The target is a bacterial gamma-glutamylcyclotransferase.

Target sequence: MKYFAYGSNMSLLRLRARVPSAERIGRFTLVEHALRFHKWSKKDQSAKCDALFTGNPGDVVIGALFEIPRSEKGPLDRAEGLGFGYEEKRVTVTDALENSVDAFTYCATSTDPSLLPHSWYLNHVIVGAKETGVPADYLDAISATPSQEDPDRKRDARERAIYD

Starting binder, the first working design: DDDLDRLAERHRRELDRLAERYRGHDPAYAELLDFARDILEEARKSAAGLDLAQYIISLFESGASAEEIQRFLDGFDSP

Modelled complex:
Amino acid sequence: MKYFAYGSNMSLLRLRARVPSAERIGRFTLVEHALRFHKWSKKDQSAKCDALFTGNPGDVVIGALFEIPRSEKGPLDRAEGLGFGYEEKRVTVTDALENSVDAFTYCATSTDPSLLPHSWYLNHVIVGAKETGVPADYLDAISATPSQEDPDRKRDARERAIYD
Amino acid sequence: DDDLDRLAERHRRELDRLAERYRGHDPAYAELLDFARDILEEARKSAAGLDLAQYIISLFESGASAEEIQRFLDGFDSP
Repeated sequence: MKYFAYGSNMSLLRLRARVPSAERIGRFTLVEHALRFHKWSKKDQSAKCDALFTGNPGDVVIGALFEIPRSEKGPLDRAEGLGFGYEEKRVTVTDALENSVDAFTYCATSTDPSLLPHSWYLNHVIVGAKETGVPADYLDAISATPSQEDPDRKRDARERAIYD
Repeated sequence: DDDLDRLAERHRRELDRLAERYRGHDPAYAELLDFARDILEEARKSAAGLDLAQYIISLFESGASAEEIQRFLDGFDSP
């Protein structure tokens, strides 16, 4: 199955914690969408990523395409909170050679634009964007996102330590 | 939709029983059970949300440790 990741799951190390057999295909673009840090995580009252449909041809989300086995789709759905703040969306994504691929992704159904991402979550997105090879201006926009420190210091340390 | 309502009500009763059984145990158990209740409230007629709530119930029924519960909580909500 083809999975389009545009947030923290662009980090292969992080994705493989949920989908051990995930394999990177490459960098792809989802048109008429914009990256937002506005998905309401009710678990910890922080912002997570969304690919917001805008309908504007000038808006793009850049992400990574992965191949995953069907047996690992269920665990991924549960980890993403499918039906609780995210929904599955079928999308067509394109690479730099204009090859189109049909994939699934997750889009927010519950948003709060007043929330900030935790700095450890933003770090995962930055690492994944670098691994994906997104353009420098796209990476700069991600890196400039306002963030907050997680008051759960043990979680912050655990989330960052996966890259150690 | 009558089937989804019956399933949601069955899951609510299961969560209530589990909450009483795990009263005073590791805080991770209560945290995940409260979270499952929130899922049922938001995902009332969503098949995917009811599947997520059922999966959480099945973790408790299979005897998941507090560590396994904490790993699920830590990994949640990460596209």

Both the structures and every verdict on binding in this text come from computation, not from experiment.

The first mutant carries F to W at position 35, E to Q at position 42, F to E at position 76 and P to M at position 79. Predicted change in binding: a decrease. In helix 2, F35 packs on the target's K43 and F84, while W35 keeps only K43. E42 has a salt bridge with the target's K42, and Q42 replaces it with a hydrogen bond. In the C-terminal loop, E76 gains a salt bridge with K43 but no longer packs on G81 and F84. M79 reaches the target's Y3, Y6, Y86 and Y106 instead of packing on E80. One likely factor is the neutral glutamine, which cannot pair charge with a lysine. The four mutations are not separated, and the working design stays as it was.

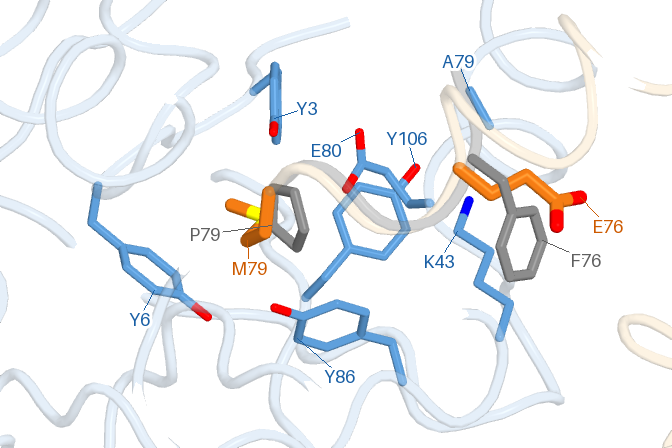
F76E and P79M in the binder, with old side chains in gray, new ones in orange and the target's Y3, Y6, K43, A79, E80, Y86 and Y106 in blue. Only one of the repeated predictions is pictured each time, with dashes for its possible hydrogen bonds; the description keeps to bonds found in a majority of the models.

The next mutant changes helix 3: L to W at position 52 and Y to Q at position 55. Should the working design carry both, its affinity for the target is predicted to fall. L52 packs on the target's R78 and G81. W52 stays on R78, and its side chain hydrogen-bonds to the backbone of L82. Y55 also packs on R78, but Q55 has no steady contact. Elsewhere, the binder's D74 loses its salt bridge with R158. Glutamine has no aromatic ring to lay against an arginine, which may be part of the cost. The mutant is dropped.

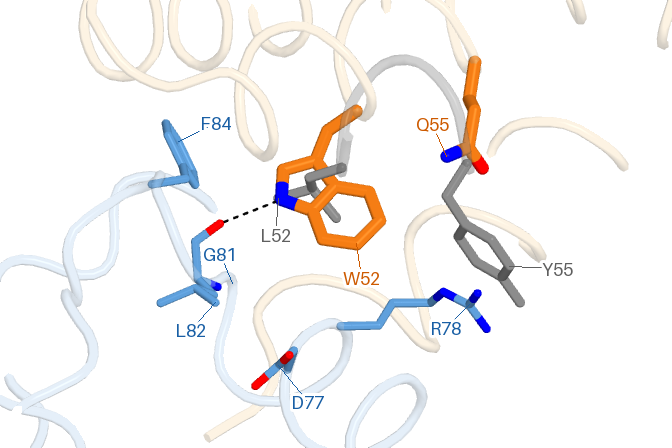
L52W and Y55Q in the binder, with the target residues D77, R78, G81, L82 and F84.

Now F to M at position 35, F to H at position 72 and G to D at position 75 go into the working design together. Predicted binding to the target, given these three, drops. M35 loses the packing on K43 and F84 that F35 provides. F72, in helix 4, only grazes the target's R78, and H72 makes no steady contact at all. G75 offers a backbone hydrogen bond to the target's R18, and D75 has a salt bridge with that arginine instead. So a new charge pair does not rescue this mutant. The loss of the aromatic ring at position 35 probably counts against it. Nothing is carried forward.

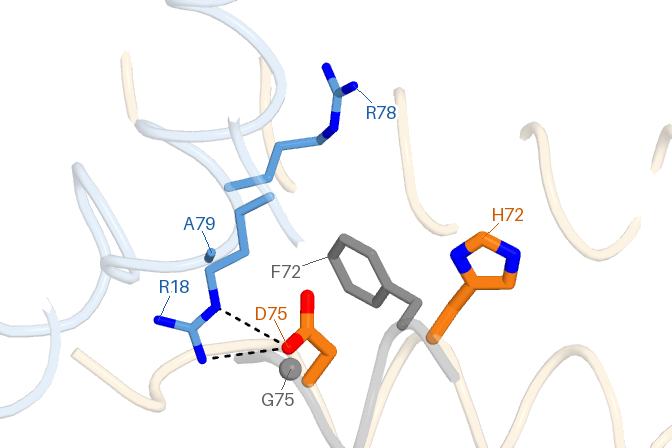
F72H and G75D in the binder, with the target residues R18, R78 and A79.

The following mutant has L to I at position 7, R to I at position 71 and P to A at position 79. Predicted change in binding: a large increase. Positions 7 and 71 have no steady target contact before or after. At the chain's end, P79 packs on the target's E80 and Y86 and bonds through its backbone to S8 and Y121. A79 packs on Y6 and Y86 instead, with backbone hydrogen bonds to G7 and E80. Nearby, the binder's D77 gains a salt bridge with K48. The smaller alanine may let the tail settle differently, though the trio is never split to test this. All three mutations join the working design.

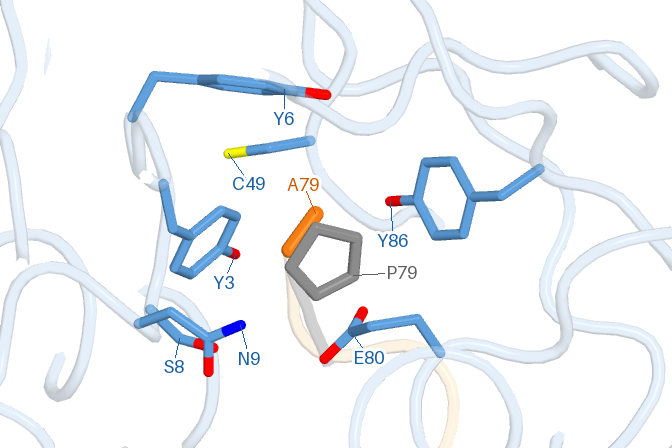
P79A at the binder's C-terminus, with the target residues Y3, Y6, S8, N9, C49, E80 and Y86.

To this design come D to R at position 3, H to Q at position 11, D to L at position 38 and F to L at position 76. Should the binder carry them, its affinity for the target is predicted to rise. R3 and Q11, in helix 1, are away from the interface. Position 38, in helix 2, lightly touches the target's F84 both before and after. F76 packs on K43, A79, G81 and F84, whereas L76 keeps only A79. Meanwhile, the binder's D74 gains a salt bridge with K43. A greasy leucine beside F84 plausibly suits the site better than a charged aspartate. All four mutations are kept.

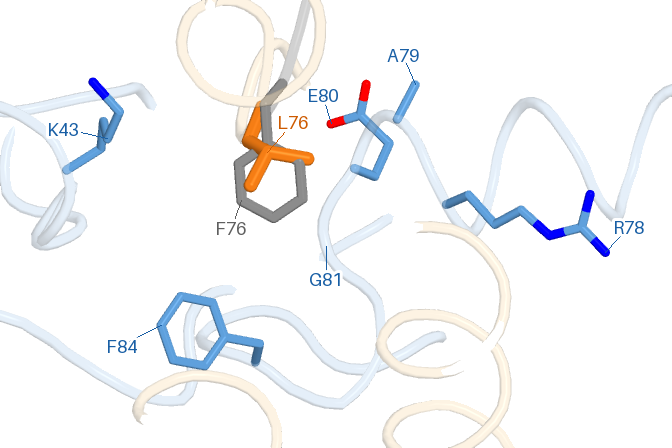
F76L in the binder's C-terminal loop, with the target residues K43, R78, A79, E80, G81 and F84.

The next pair is L to R at position 73 and L to M at position 76. Predicted binding to the target, given this pair, drops sharply. In helix 4, L73 packs on the target's K43. R73 still does, but now sits close to R155, another positive charge. M76 keeps A79 and adds K43, so its own contacts show no loss. The binder's I71 and F72 stop packing on R158 and R78. Placing an arginine among basic target residues is the likeliest problem, although the two mutations are not tested apart. The working design keeps both leucines.

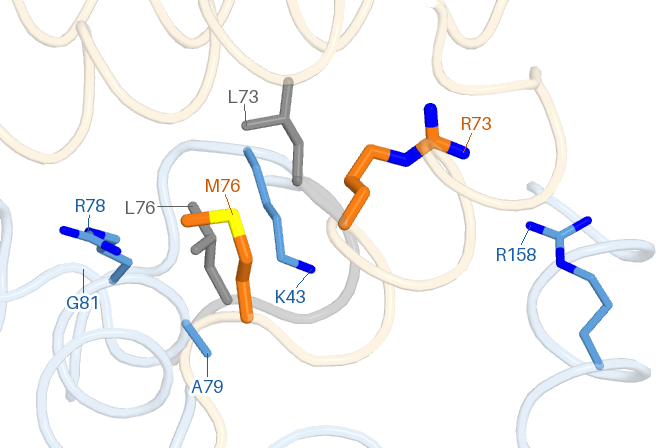
L73R and L76M in the binder, with the target residues K43, R78, A79, G81 and R158.

This mutant carries D to S at position 1, A to S at position 64, Q to E at position 70 and F to W at position 72. Predicted change in binding: an increase. Neither new serine has a steady contact. In helix 4, Q70 only brushes the target's K43 and D152, while E70 forms a salt bridge with K43, despite lying near the like-charged D152. W72 packs on R78, as F72 does. The new charge pair with K43 is a reasonable explanation, with the tryptophan's larger ring a possible helper. The working design takes on all four.

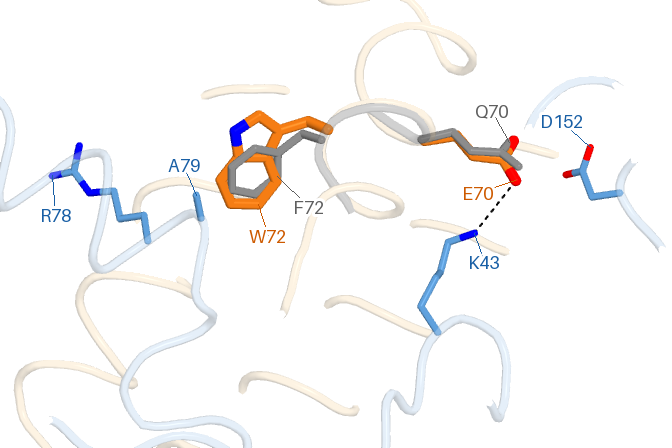
Q70E and F72W in the binder's helix 4, with the target residues K43, R78, A79 and D152.

Larger side chains come next: A to L at position 48, G to I at position 49, D to Y at position 51 and I to W at position 71. Should the working design carry them, its affinity for the target is predicted to fall steeply. In helix 3, L48 still packs on the target's L82 and I49 lightly touches G83. Y51 gives up the salt bridge that D51 has with R78 and barely meets that arginine. In helix 4, W71 leaves R158 for A17 and R18. Losing the negative charge opposite R78 probably hurts, but the added bulk cannot be judged separately. These mutations are discarded.

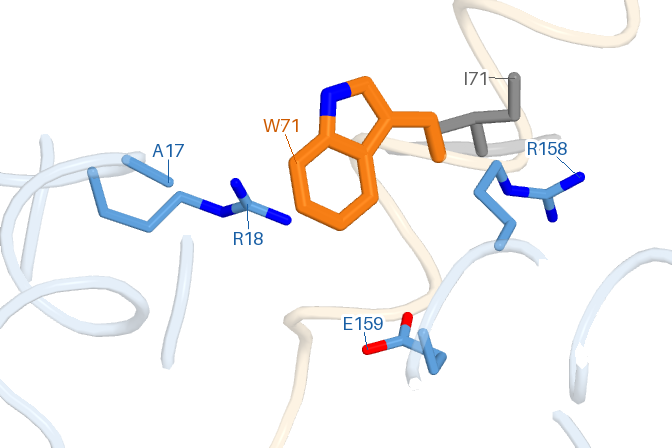
I71W in the binder's helix 4, with the target residues A17, R18, R158 and E159.

Two small changes follow, D to R at position 5 and A to G at position 43. Predicted binding to the target, given both, rises. Position 5, in helix 1, has no steady contact with the target in either form. In helix 2, A43 lightly touches the target's G83 and F84, and G43 touches only G83. The contacts therefore don't explain the gain, and nothing shows which mutation is responsible. Both enter the working design.

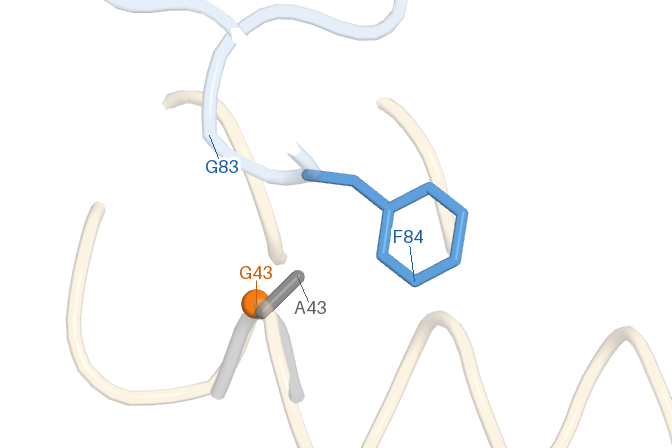
A43G in the binder's helix 2, with the target residues G83 and F84.

In the next mutant, G goes back to A at position 43, W goes back to F at position 72, and L becomes I at position 76. Predicted change in binding: a large decrease. A43 still only grazes G83, and F72 still packs on R78. L76 packs on the target's A79, whereas I76 merely touches A79 and its neighbors. The binder's S78 loses a backbone pairing with S8, though D77 gains a salt bridge with K48. Weaker packing at position 76 may contribute, but these contacts hardly account for so large a fall. The working design is unchanged.

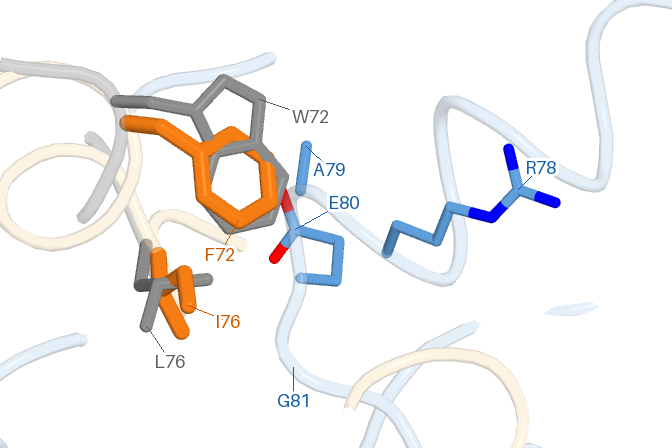
W72F and L76I in the binder, with the target residues R78, A79, E80 and G81.

Next are F to M at position 35, L to H at position 38, E to N at position 42 and L to F at position 73. Should the binder carry all four, its affinity for the target is predicted to fall sharply. M35 packs on K43 alone, where F35 also covers K42 and F84. H38 keeps its packing on K42 and F84. N42 has a hydrogen bond to K42 in place of the salt bridge, and F73 barely meets K43. The binder's E70 and D74 also lose their salt bridges with K43. Weaker charge pairing with the two lysines is the most visible loss. None of the four is kept.

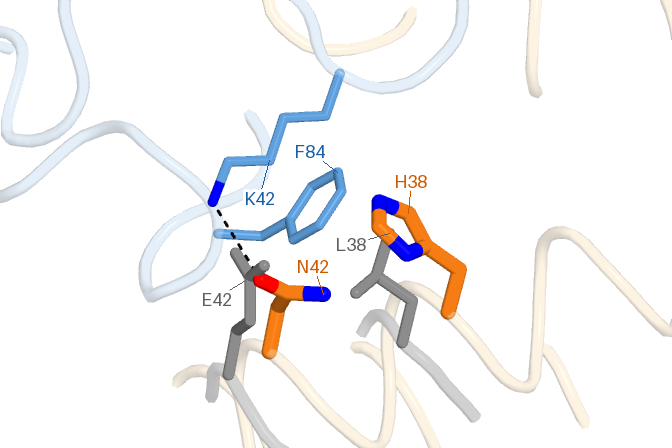
L38H and E42N in the binder's helix 2, with the target residues K42 and F84.

Another mutant combines E to F at position 42, G to L at position 49, D to W at position 51 and E to Y at position 70. Predicted binding to the target, given this set, drops steeply, and the modelled pose shifts. F42 and L49 have no steady contact. W51 packs on R78 and L82, and Y70 packs on R158, but the salt bridges to K42, R78 and K43 are gone. F35 also loses its packing on K42, K43 and F84. Removing three negative charges from a lysine- and arginine-rich site probably weakens the hold. The working design stays in place.

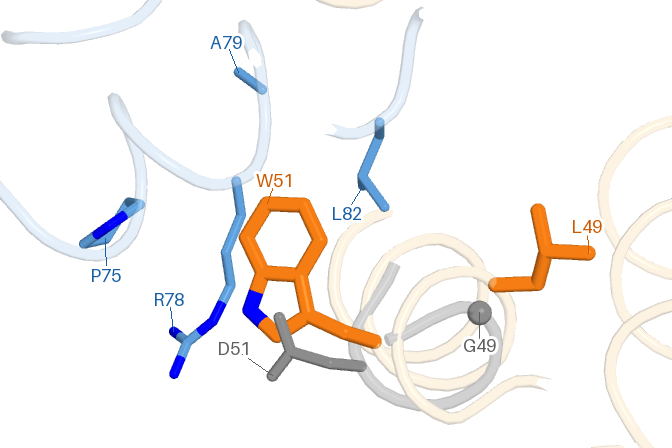
G49L and D51W, with the old binder laid onto the new pose and the target residues P75, R78, A79 and L82.

Here the working design receives E to N at position 42, L to M at position 52, Y to P at position 55 and D to H at position 74. Predicted change in binding: a large decrease. The model settles on no reliable placement for this mutant, so its new contacts cannot be read. What is at stake is clear from the old ones. E42 pairs with the target's K42, L52 and Y55 pack on R78, and D74 has salt bridges with K43, R155 and R158. Losing two acidic side chains that face basic residues is a plausible cause. The mutant is set aside.

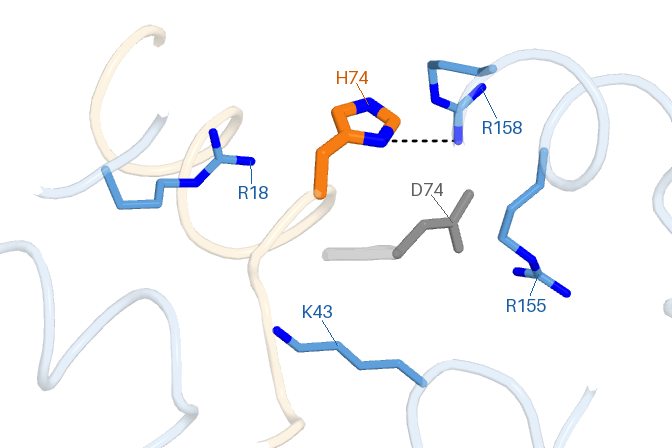
D74H in the binder's helix 4, with the target residues R18, K43, R155 and R158.

The next mutant has F to M at position 35, D to G at position 51, D to Q at position 77 and A to G at position 79. Should the working design carry these, its affinity for the target is predicted to fall. M35 keeps the packing on K42, K43 and F84. G51 has no contact, so the salt bridge with R78 disappears. Q77 swaps the salt bridge with K39 for a hydrogen bond and no longer packs on K48. G79 keeps backbone hydrogen bonds but loses its packing on Y6 and Y86. The two missing acids are the likeliest weakness. The working design is retained.

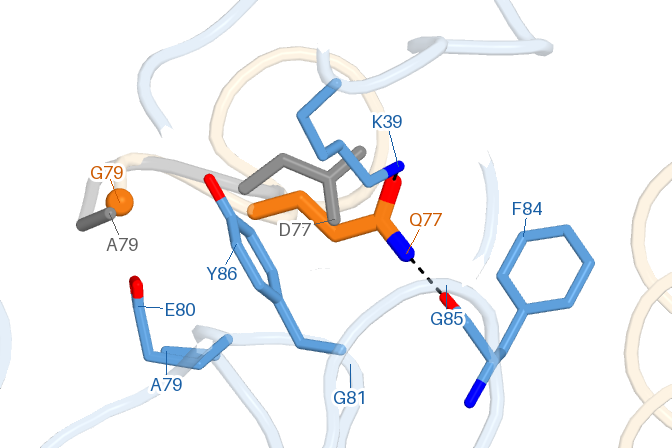
D77Q and A79G in the binder's C-terminal loop, with the target residues K39, A79, E80, G81, F84, G85 and Y86.

Then come I to F at position 71 and A to S at position 79. Predicted binding to the target, given the two, drops. F71 packs on R158 just as I71 does. S79 gains a side-chain hydrogen bond to the target's E80 and still packs on Y86, but loses Y6. Its backbone now pairs with S8 instead of Y6 and G7. A polar serine may suit the tyrosine-lined end of the site less well than alanine. Neither mutation is carried forward.

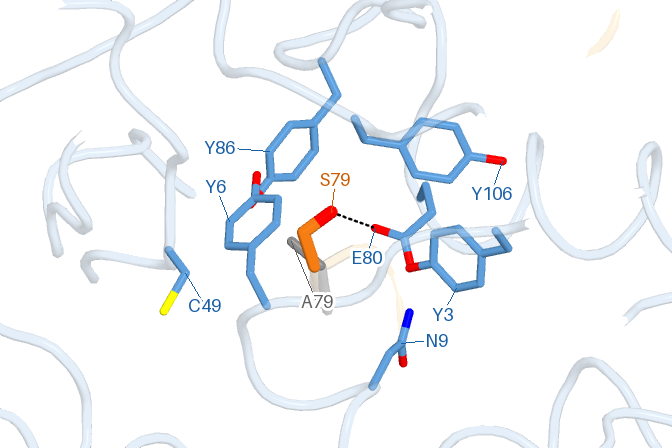
A79S at the binder's C-terminus, with the target residues Y3, Y6, N9, C49, E80, Y86 and Y106.

The same two positions change again, with I to R at position 71 and A to P at position 79. Predicted change in binding: a decrease. R71 still packs on the target's R158, but now brings a like charge close to it. P79 packs on Y6, E80, Y86 and Y106, yet loses the backbone hydrogen bond to E80. The neighboring S78 also loses its bonds to S8's backbone partner, R18 and Y121. Repulsion between the two arginines may contribute, alongside the altered tail. The working design survives intact.

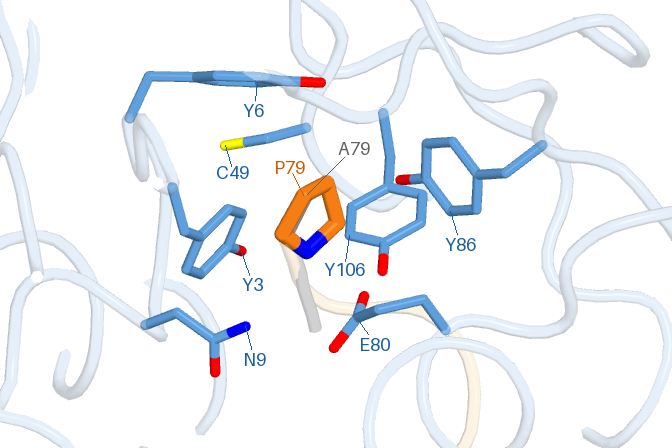
A79P at the binder's C-terminus, with the target residues Y3, Y6, N9, C49, E80, Y86 and Y106.

The working design is now the final one, with predicted binding far better than that of the starting binder: SDRLRRIAERQRRELDRLAERYRGHDPAYAELLDFARLILEEGRKSAAGLDLAQYIISLFESGSSAEEIEIWLDGLDSA

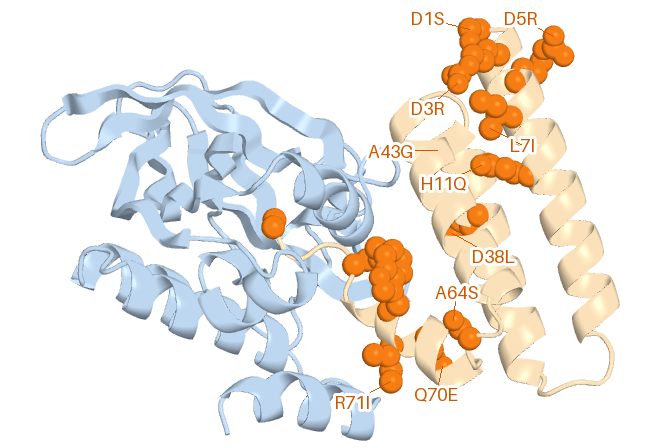
The whole final complex, with the target in pale blue, the binder in pale orange and the side chains that differ from the start as orange spheres.

What the predictions favor for this target is, above all, negative charge facing its lysines and arginines. In the final model, E42 pairs with K42, D51 with R78, E70 with K43, D74 with K43, R155 and R158, and D77 with K39. Every mutant that replaces one of these acids is predicted to bind worse, though always alongside other mutations. Adding a positive charge at position 71 or 73 also accompanies a loss.

Between the charges, the site favors well-chosen packing. F35 covers K42, K43 and F84, and no mutant with tryptophan or methionine there does better. L38 also packs on K42 and F84, L52 and Y55 sit on R78, and I71 rests on R158. W72 packs on R78 and arrives with a predicted gain. L73 covers K43, and L76 covers A79. Bigger is not a safe rule: mutants that enlarge positions 48, 49 and 71 fare worse, although other changes accompany them.

The C-terminal loop favors a small, nonpolar end. A79 packs on Y6 and Y86 while its backbone bonds to Y6, G7 and E80, and S78 adds hydrogen bonds around it. Mutants with methionine, glycine, serine or proline at position 79 are all predicted to be weaker than the design they start from, but none tests that position alone. The sound habit is to protect the acids and the tail first, then adjust the packing around them, and to treat each lesson from a combined mutant as provisional.